# Mutating a minibinder against an ADF-H domain

The surface this binder covers is a helix of the target, together with nearby strands, loops and the N-terminus. The target is an ADF-H domain-containing protein from Chlorarachniophyceae, possibly one domain of it, and the binder is a helical miniprotein of 90 residues. Every structure and binding effect described here is computed, not measured.

Target sequence: MASGIKVDKGAFKTYDEDMKKKHNYKFLLFQLNKKMDKVVIVDQEKGDKKLNPSYDDFIKALCVEGQPRWGVLDYEAKKKDGSILNKLVMFSWCQDTAALRKKMLHGSTNNTVKSKLGIETCFHASSPADIEETVVMEKYGLETKTN

Starting binder: DEEFLNKVVEDFYPMLQYLKEKYPERFEGITISKDKVRRAIKRVLKEDPGFTLEELYNFANNSAYTYVDKNPDGEYYIRVFLDFLKLINQ

Co-folded model of the target and the binder:
């Protein structure tokens, strides 16, 4: 029951090889292209690990007014015992005020993106407050309880 | 195409009825009928020439089967359906 819209082969290759395997990106951003028939990477340079982007840098890049996006973040969490948890986390950004067609196509494509990227965890946000780091850590960190 | 439009209406209507039954407070003041759904679809397609019946059909099929309370993304789909339904009352 997918929308028929697919992830661009080059975008998937960048994700799979450069982010997932090589860890060159702290985050990658995806959206529908202008024709709204394909999921493409946008603002690729912003997630480059060489820039040492913060969680807030990711949120600013993801949460663009009126443009639904997906973000994948290489999330690093510190447990109370000092150990480090690293996990790829997907975010689905879509404001209520975005155009109806964009919202419907974004919604129809969510599962396709999640499945193609092989990511289990996905947070949805209609405002940046929905995915403040404390909120994400609380919901996601339920699996990272300390001793 | 009136035949495909009928098919899209027949897919949207039960899904909206299901959501209204499950979340009555979210749909307070909204009356759902096949005629109202048809009018909303026609208005959407008129106001956005790039939008197609197939895209509407695909949204309906991807959304209502996700079981909102079992899927973190469910709240998003409810709000999109509510936005769609506002066209009926305008």
């Amino acid at each position: 029951m997918a929308s028929g819209i697919k992830v661009d082969k080059g975008a998937f290759k960048t994700y799979d090889e450069d982010m997932k395997k090589k860890h060159n990106y702290k985050f990658l951003l995806f959206q529908l292209n202008k024709k709204m028939d394909k999921v493409v990477i946008v603002d690729q340079e912003k997630g480059d690990k060489k820039l040492n982007p913060s969680y807030d840098d990711f949120i600013k890049a993801l949460c663009v007014e009126g443009q639904p996006r997906w973000g994948v973040l290489d999330y690093e969490a510190k447990k109370k015992d000092g150990s480090i948890l690293n996990k790829l986390v997907m975010f689905s950004w879509c404001q209520d005020t975005a155009a109806l067609r964009k919202k419907m196509l974004h919604g129809s494509t969510n599962n396709t993106v999640k499945s193609k990227l092989g990511i289990e965890t996905c947070f949805h946000a209609s405002s940046p407050a929905d995915i403040e780091e404390t909120v994400v850590m609380e919901k996601y960190g339920l699996e990272t309880k300390t001793n | 195409d009136e035949e495909f439009l009928n098919k899209v209406v027949e897919d949207f209507y039960p899904m909206l009825q299901y959501l209204k039954e499950k979340y009555p407070e979210r749909f307070e003041g909204i009356t759902i009928s096949k005629d109202k759904v048809r009018r909303a679809i026609k208005r959407v397609l008129k106001e956005d020439p790039g939008f197609t019946l197939e895209e509407l059909y695909n949204f309906a099929n991807n959304s209502a089967y996700t079981y909102v309370d079992k899927n973190p993304d469910g709240e998003y789909y409810i709000r999109v359906f509510l936005d769609f339904l506002k066209l009926i009352n305008q």

Each mutant is built on the running best, initially the starting binder, and compared with it. All mutations are in the binder.

## F51L, E55D and F84Y

Problem. What follows from changing loop residue Phe51, Glu55 in helix 3 and Phe84 in helix 4?

Solution. The mutant is predicted to impair binding severely. The original phenylalanines cover the target's Leu100 and Met104, while Glu55 pairs with its Arg101. Altering that hydrophobic cover may be costly, but no reliable complex emerges to confirm it.

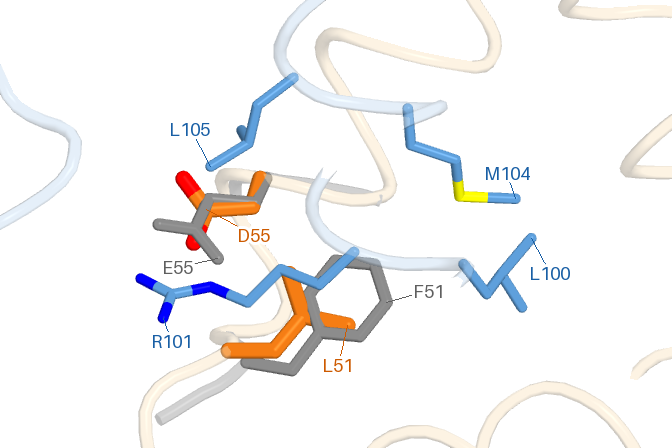
F51L and E55D overlaid on the earlier pose near target Leu100, Arg101, Met104 and Leu105, with old side chains gray, new ones orange and target residues blue. The close-ups each come from a single predicted structure, whose polar contacts are dashed; a bond that most other predictions lack is treated as absent in the text.

## Y76F, R79P and V80L

Problem. How does helix 4 respond to these three mutations?

Solution. Together they are predicted to be highly damaging, and the binder's placement becomes uncertain. Phenylalanine lacks the hydroxyl that can bond to the backbone of target Lys103, and proline cannot replace the salt bridge to target Asp96. Proline may also distort the helix, though no mutation is isolated.

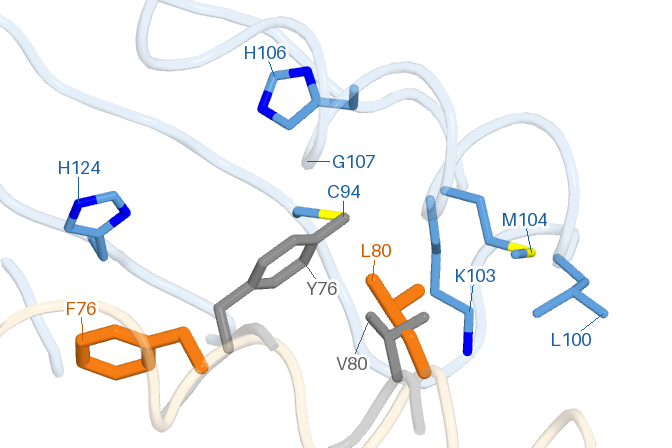
Y76F and V80L near target Cys94, Lys103, Met104 and His124.

## A40G and N62E

Problem. What happens with glycine in helix 2 and glutamate in helix 3?

Solution. The pair is predicted to improve binding and becomes the running best. Asn62 hydrogen-bonds to the backbone of target Met1, whereas the longer Glu62 bonds to target Asn111, still resting against Ser108. That new partner plausibly helps. Position 40 has no lasting target contact either way, but could contribute indirectly.

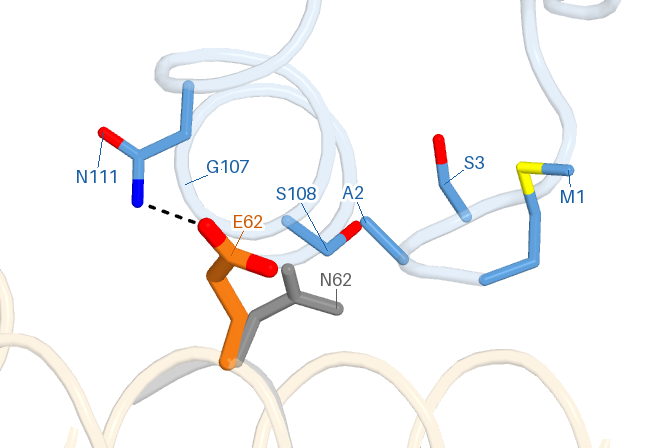
N62E near target Met1, Ser108 and Asn111.

## D73Y

Problem. What does an aromatic ring do in the loop before helix 4?

Solution. It is predicted to impair binding. Asp73 hydrogen-bonds to target Asn110; tyrosine instead lies against the target's Ser92, Asn110 and Cys122. Binder Tyr76 also loses touch with target His106, so the added bulk may unsettle its neighbour.

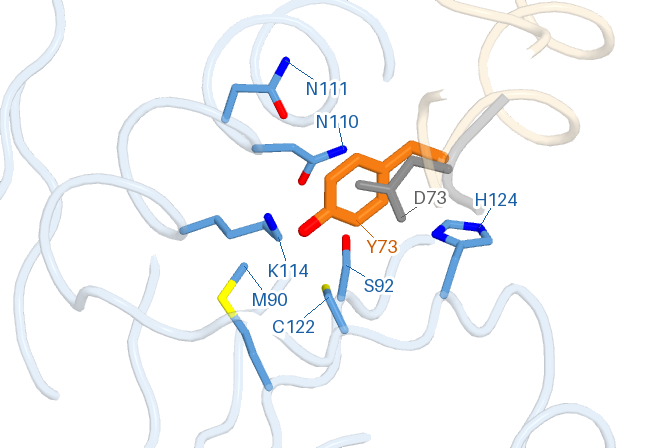
D73Y near target Ser92, Asn110 and Cys122.

## F51M

Problem. How does methionine compare with phenylalanine at loop position 51?

Solution. This single mutation is predicted to be very damaging. Methionine keeps the target's Arg101 and Met104 but loses Leu100, as does binder Val44. A broad, rigid ring probably holds this hydrophobic cluster together better than a flexible chain.

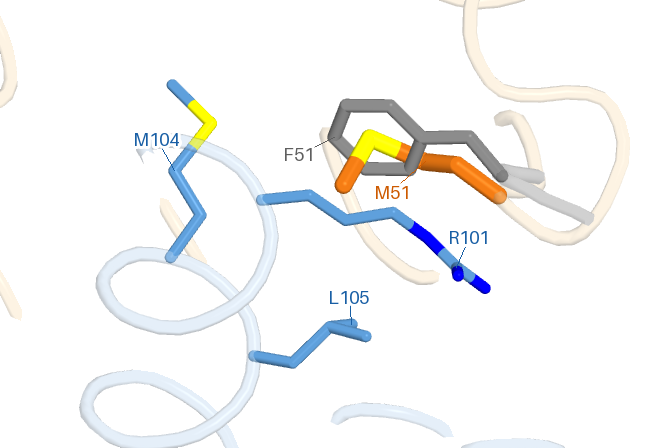
F51M near target Arg101, Met104 and Leu105, with the old binder overlaid on the new pose.

## D73E and R79A

Problem. What comes of lengthening the loop's acid while trimming Arg79 in helix 4?

Solution. The combination is predicted to impair binding greatly. Glu73 trades the hydrogen bond to target Asn110 for a salt bridge to Lys114 and contact with His124. Ala79 gives up both the salt bridge to target Asp96 and the hydrogen bond to Ser126, which is the likelier cost.

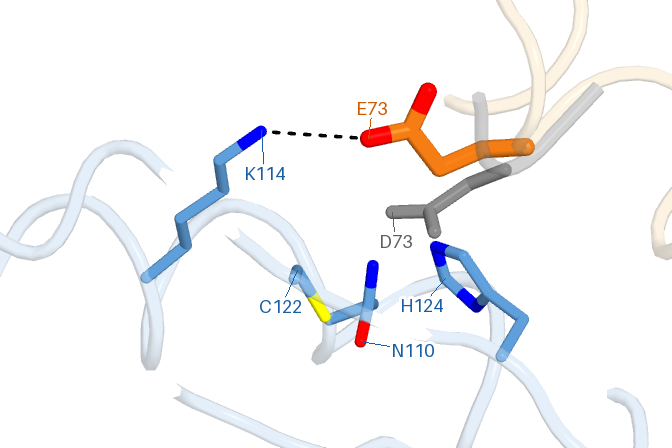
D73E near target Asn110, Lys114 and His124.

## R79E and V80I

Problem. How does helix 4 fare with a reversed charge and a larger branched residue?

Solution. A large loss of binding is predicted. Ile80 touches the target's Lys103 and Met104 just as valine does, but Glu79 puts a negative charge beside target Asp96. Repulsion replacing a salt bridge is the probable cause.

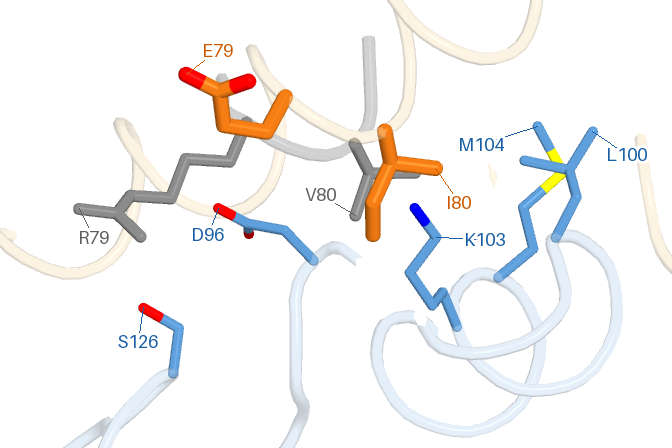
V80I and R79E near target Asp96, Lys103, Met104 and Ser126.

## P72K, D73E and Y76L

Problem. What results from two loop mutations plus leucine in helix 4?

Solution. This mutant is predicted to be strongly damaging. Lys72 gains a salt bridge to target Asp130, and both loop residues touch target His124. However, Glu73 loses target Asn110, while Leu76 loses His106, His124 and the backbone bond to Lys103. The loop may be displacing residue 76, though the three effects cannot be separated.

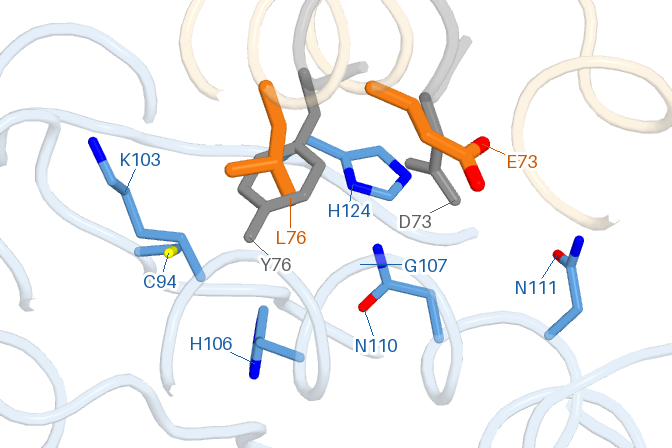
Y76L and D73E near target Cys94, Lys103, Asn110 and His124.

## D73E, Y76I and Y77F

Problem. What if both tyrosines of helix 4 change alongside Asp73?

Solution. The set is predicted to impair binding. Ile76 retains only the target's Cys94 and Gly107, and Glu73 again moves from Asn110 to His124. Phe77 still touches target Gly107 but has no hydroxyl to bond to its backbone. Any of these losses could matter.

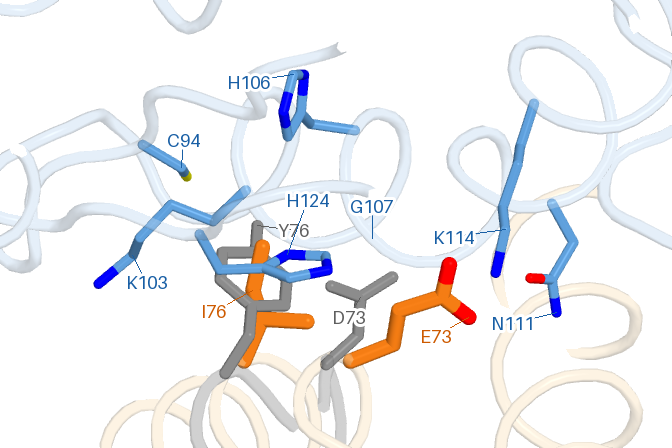
Y76I and D73E near target Cys94, Gly107 and His124.

## N58H

Problem. How does histidine in helix 3 suit the target's N-terminus?

Solution. It is predicted to be damaging. Asn58 rests against target Ala2 and Ser3, and histidine adds a hydrogen bond to the Ala2 backbone. Elsewhere, binder Phe51 loses target Leu100 and binder Arg79 loses its bond to Ser126, suggesting that the local gain shifts the whole binder.

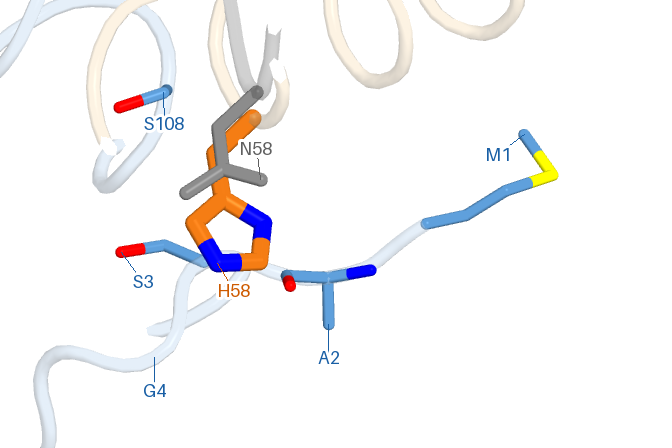
N58H near target Met1, Ala2 and Ser3.

## E62G and Y76I

Problem. What is the effect of glycine in helix 3 with isoleucine in helix 4?

Solution. The pair is predicted to impair binding sharply. Gly62 makes a backbone hydrogen bond with target Met1 but abandons Ser108 and Asn111, and Ile76 keeps only target His124. Both sites lose coverage, and glycine may also loosen the helix.

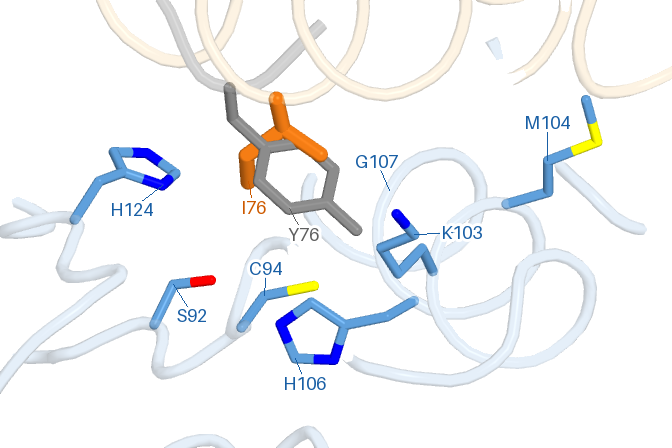
Y76I near target Cys94, Gly107 and His124.

## E55I and Y77N

Problem. How do a hydrophobic residue in helix 3 and a small polar one in helix 4 perform?

Solution. They are predicted to be severely damaging, with no dependable bound arrangement. Isoleucine cannot form a salt bridge with target Arg101, and asparagine is probably too short to reach the backbone of target Gly107 as tyrosine does.

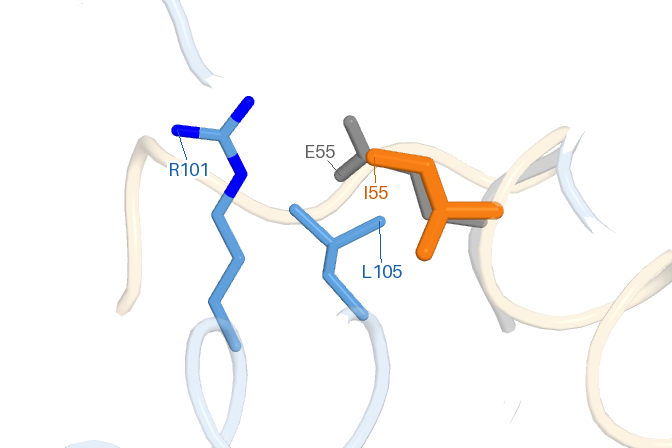
E55I overlaid on the earlier pose near target Arg101 and Leu105.

## Y67I, Y76L and V80I

Problem. What do three aliphatic substitutions in helices 3 and 4 bring?

Solution. The trio is predicted to be advantageous and becomes the running best. Leu76 gives up the bond to target Lys103 and contact with Gly107, but keeps Cys94, His106 and His124 and adds Asn110. Ile80 preserves valine's contacts, position 67 stays off the interface, and binder Thr66 gains a hydrogen bond to target Asn111. Y76L and V80I each appear in an earlier unfavorable mutant, so context evidently matters, and none can take sole credit.

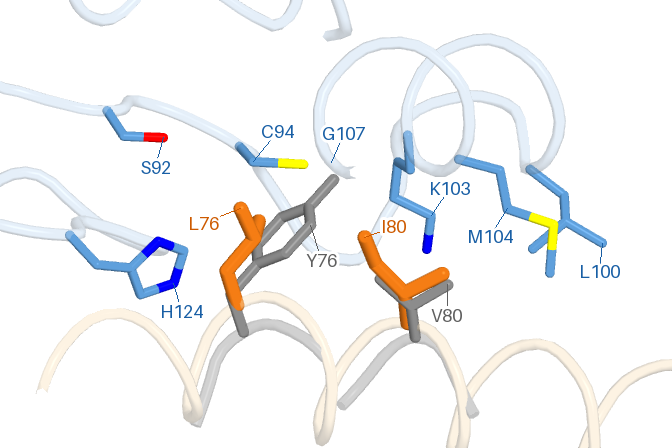
Y76L and V80I near target Cys94, Lys103, Met104 and His124.

## D73Y with Leu76 present

Problem. How does tyrosine in the loop behave in this new setting?

Solution. Once more it is predicted to impair binding. It packs as before, sacrificing aspartate's hydrogen bond to target Asn110 and salt bridge to Lys114. Binder Leu76 loses target His106 and Asn110, again consistent with the ring disturbing its neighbour.

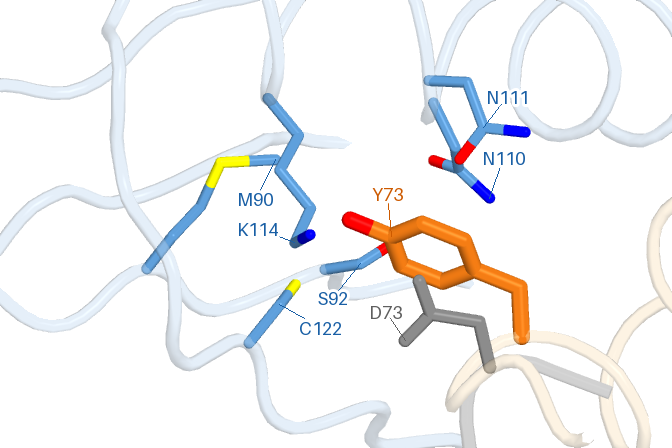
D73Y near target Ser92, Asn110, Lys114 and Cys122.

## I80D and F84L

Problem. What happens when helix 4 receives an acid and a smaller hydrophobic residue?

Solution. The mutant is predicted to be highly damaging and yields no trustworthy complex. Both original side chains cover target Met104. Although target Lys103 is close, burying aspartate here is probably expensive, and leucine offers less surface than phenylalanine.

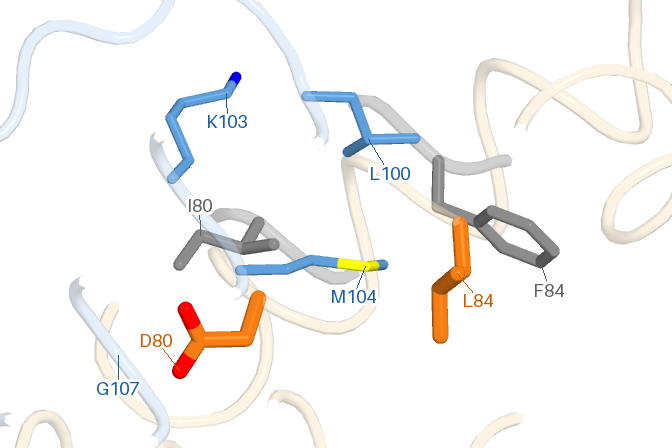
I80D and F84L overlaid on the earlier pose near target Leu100, Lys103 and Met104.

## R79K

Problem. Is one positive side chain equivalent to another in helix 4?

Solution. The swap is predicted to impair binding. Lysine keeps the salt bridge to target Asp96 and the hydrogen bond to Ser126, but no longer packs against that serine. Arginine's flat guanidinium group seems to contribute shape as well as charge.

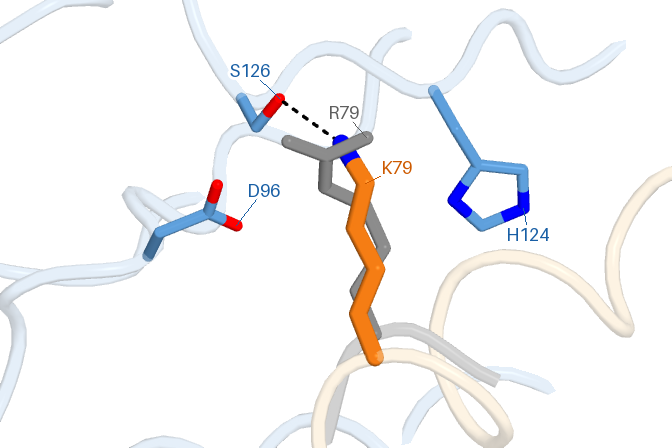
R79K near target Asp96, His124 and Ser126.

## P72K

Problem. What does lysine do alone at loop position 72?

Solution. It is predicted to improve binding, giving a new running best. Neither proline nor lysine holds a steady target contact, and binder Asp73 even loses its bonds to target Asn110 and Lys114. The contacts do not explain the gain.

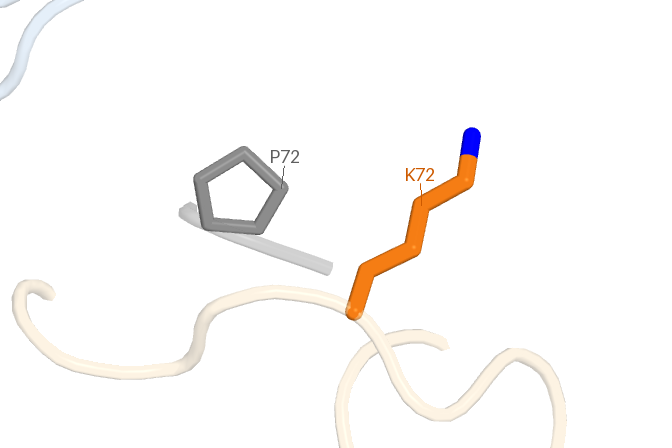
P72K with the old binder overlaid on the new pose, and no target residue close enough to draw.

## E55D and N61Y

Problem. How does helix 3 take a shorter acid and an added ring?

Solution. The pair is predicted to be tolerated, leaving binding about the same, so the running best stays. Asp55 preserves the salt bridge to target Arg101 and contact with Leu105. Tyr61 rests on target Met1, which asparagine only grazes, without evident benefit.

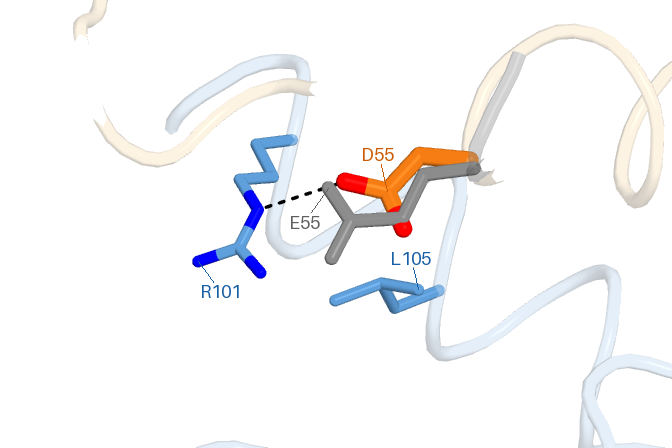
E55D near target Arg101 and Leu105.

## The overall best design

The best design carries A40G, N62E, Y67I, P72K, Y76L and V80I. It is predicted to bind far better than the starting binder, with a confidently modelled interface.

Final binder: DEEFLNKVVEDFYPMLQYLKEKYPERFEGITISKDKVRRGIKRVLKEDPGFTLEELYNFANESAYTIVDKNKDGELYIRIFLDFLKLINQ

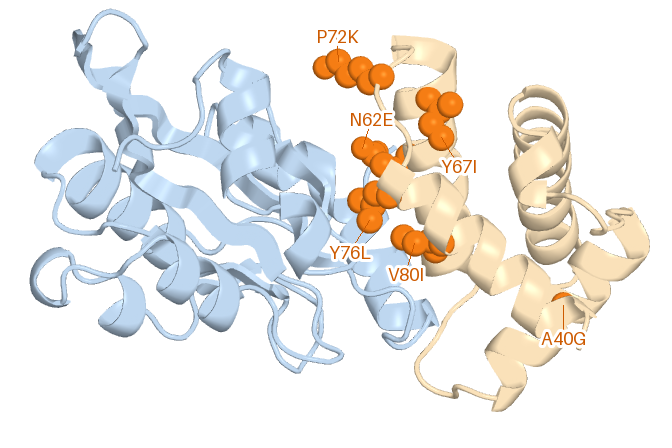
The final complex, with the target pale blue, the binder pale orange and side chains that differ from the start as orange spheres.

## What this target wants

The predictions favor hydrophobic cover over the target's Leu100 and Met104, supplied by binder Phe51, Ile80 and Phe84 with support from Val44, Leu56 and Phe59. The ring at 51 has the most direct evidence. Leucine at binder position 76 suits the patch around target Cys94 and His124 in the final context.

Around this core, they favor binder Arg79 against target Asp96 and Ser126, an acid at 55 against Arg101, Glu62 reaching Asn111, and Tyr77 bonding to the Gly107 backbone. Lysine at 72 is favored without an evident contact.

They disfavor methionine at binder position 51, histidine at 58, tyrosine at 73 and replacing Arg79, even with lysine. Glu73, Ile76 and Asp80 also warrant caution, although each appears only alongside other mutations.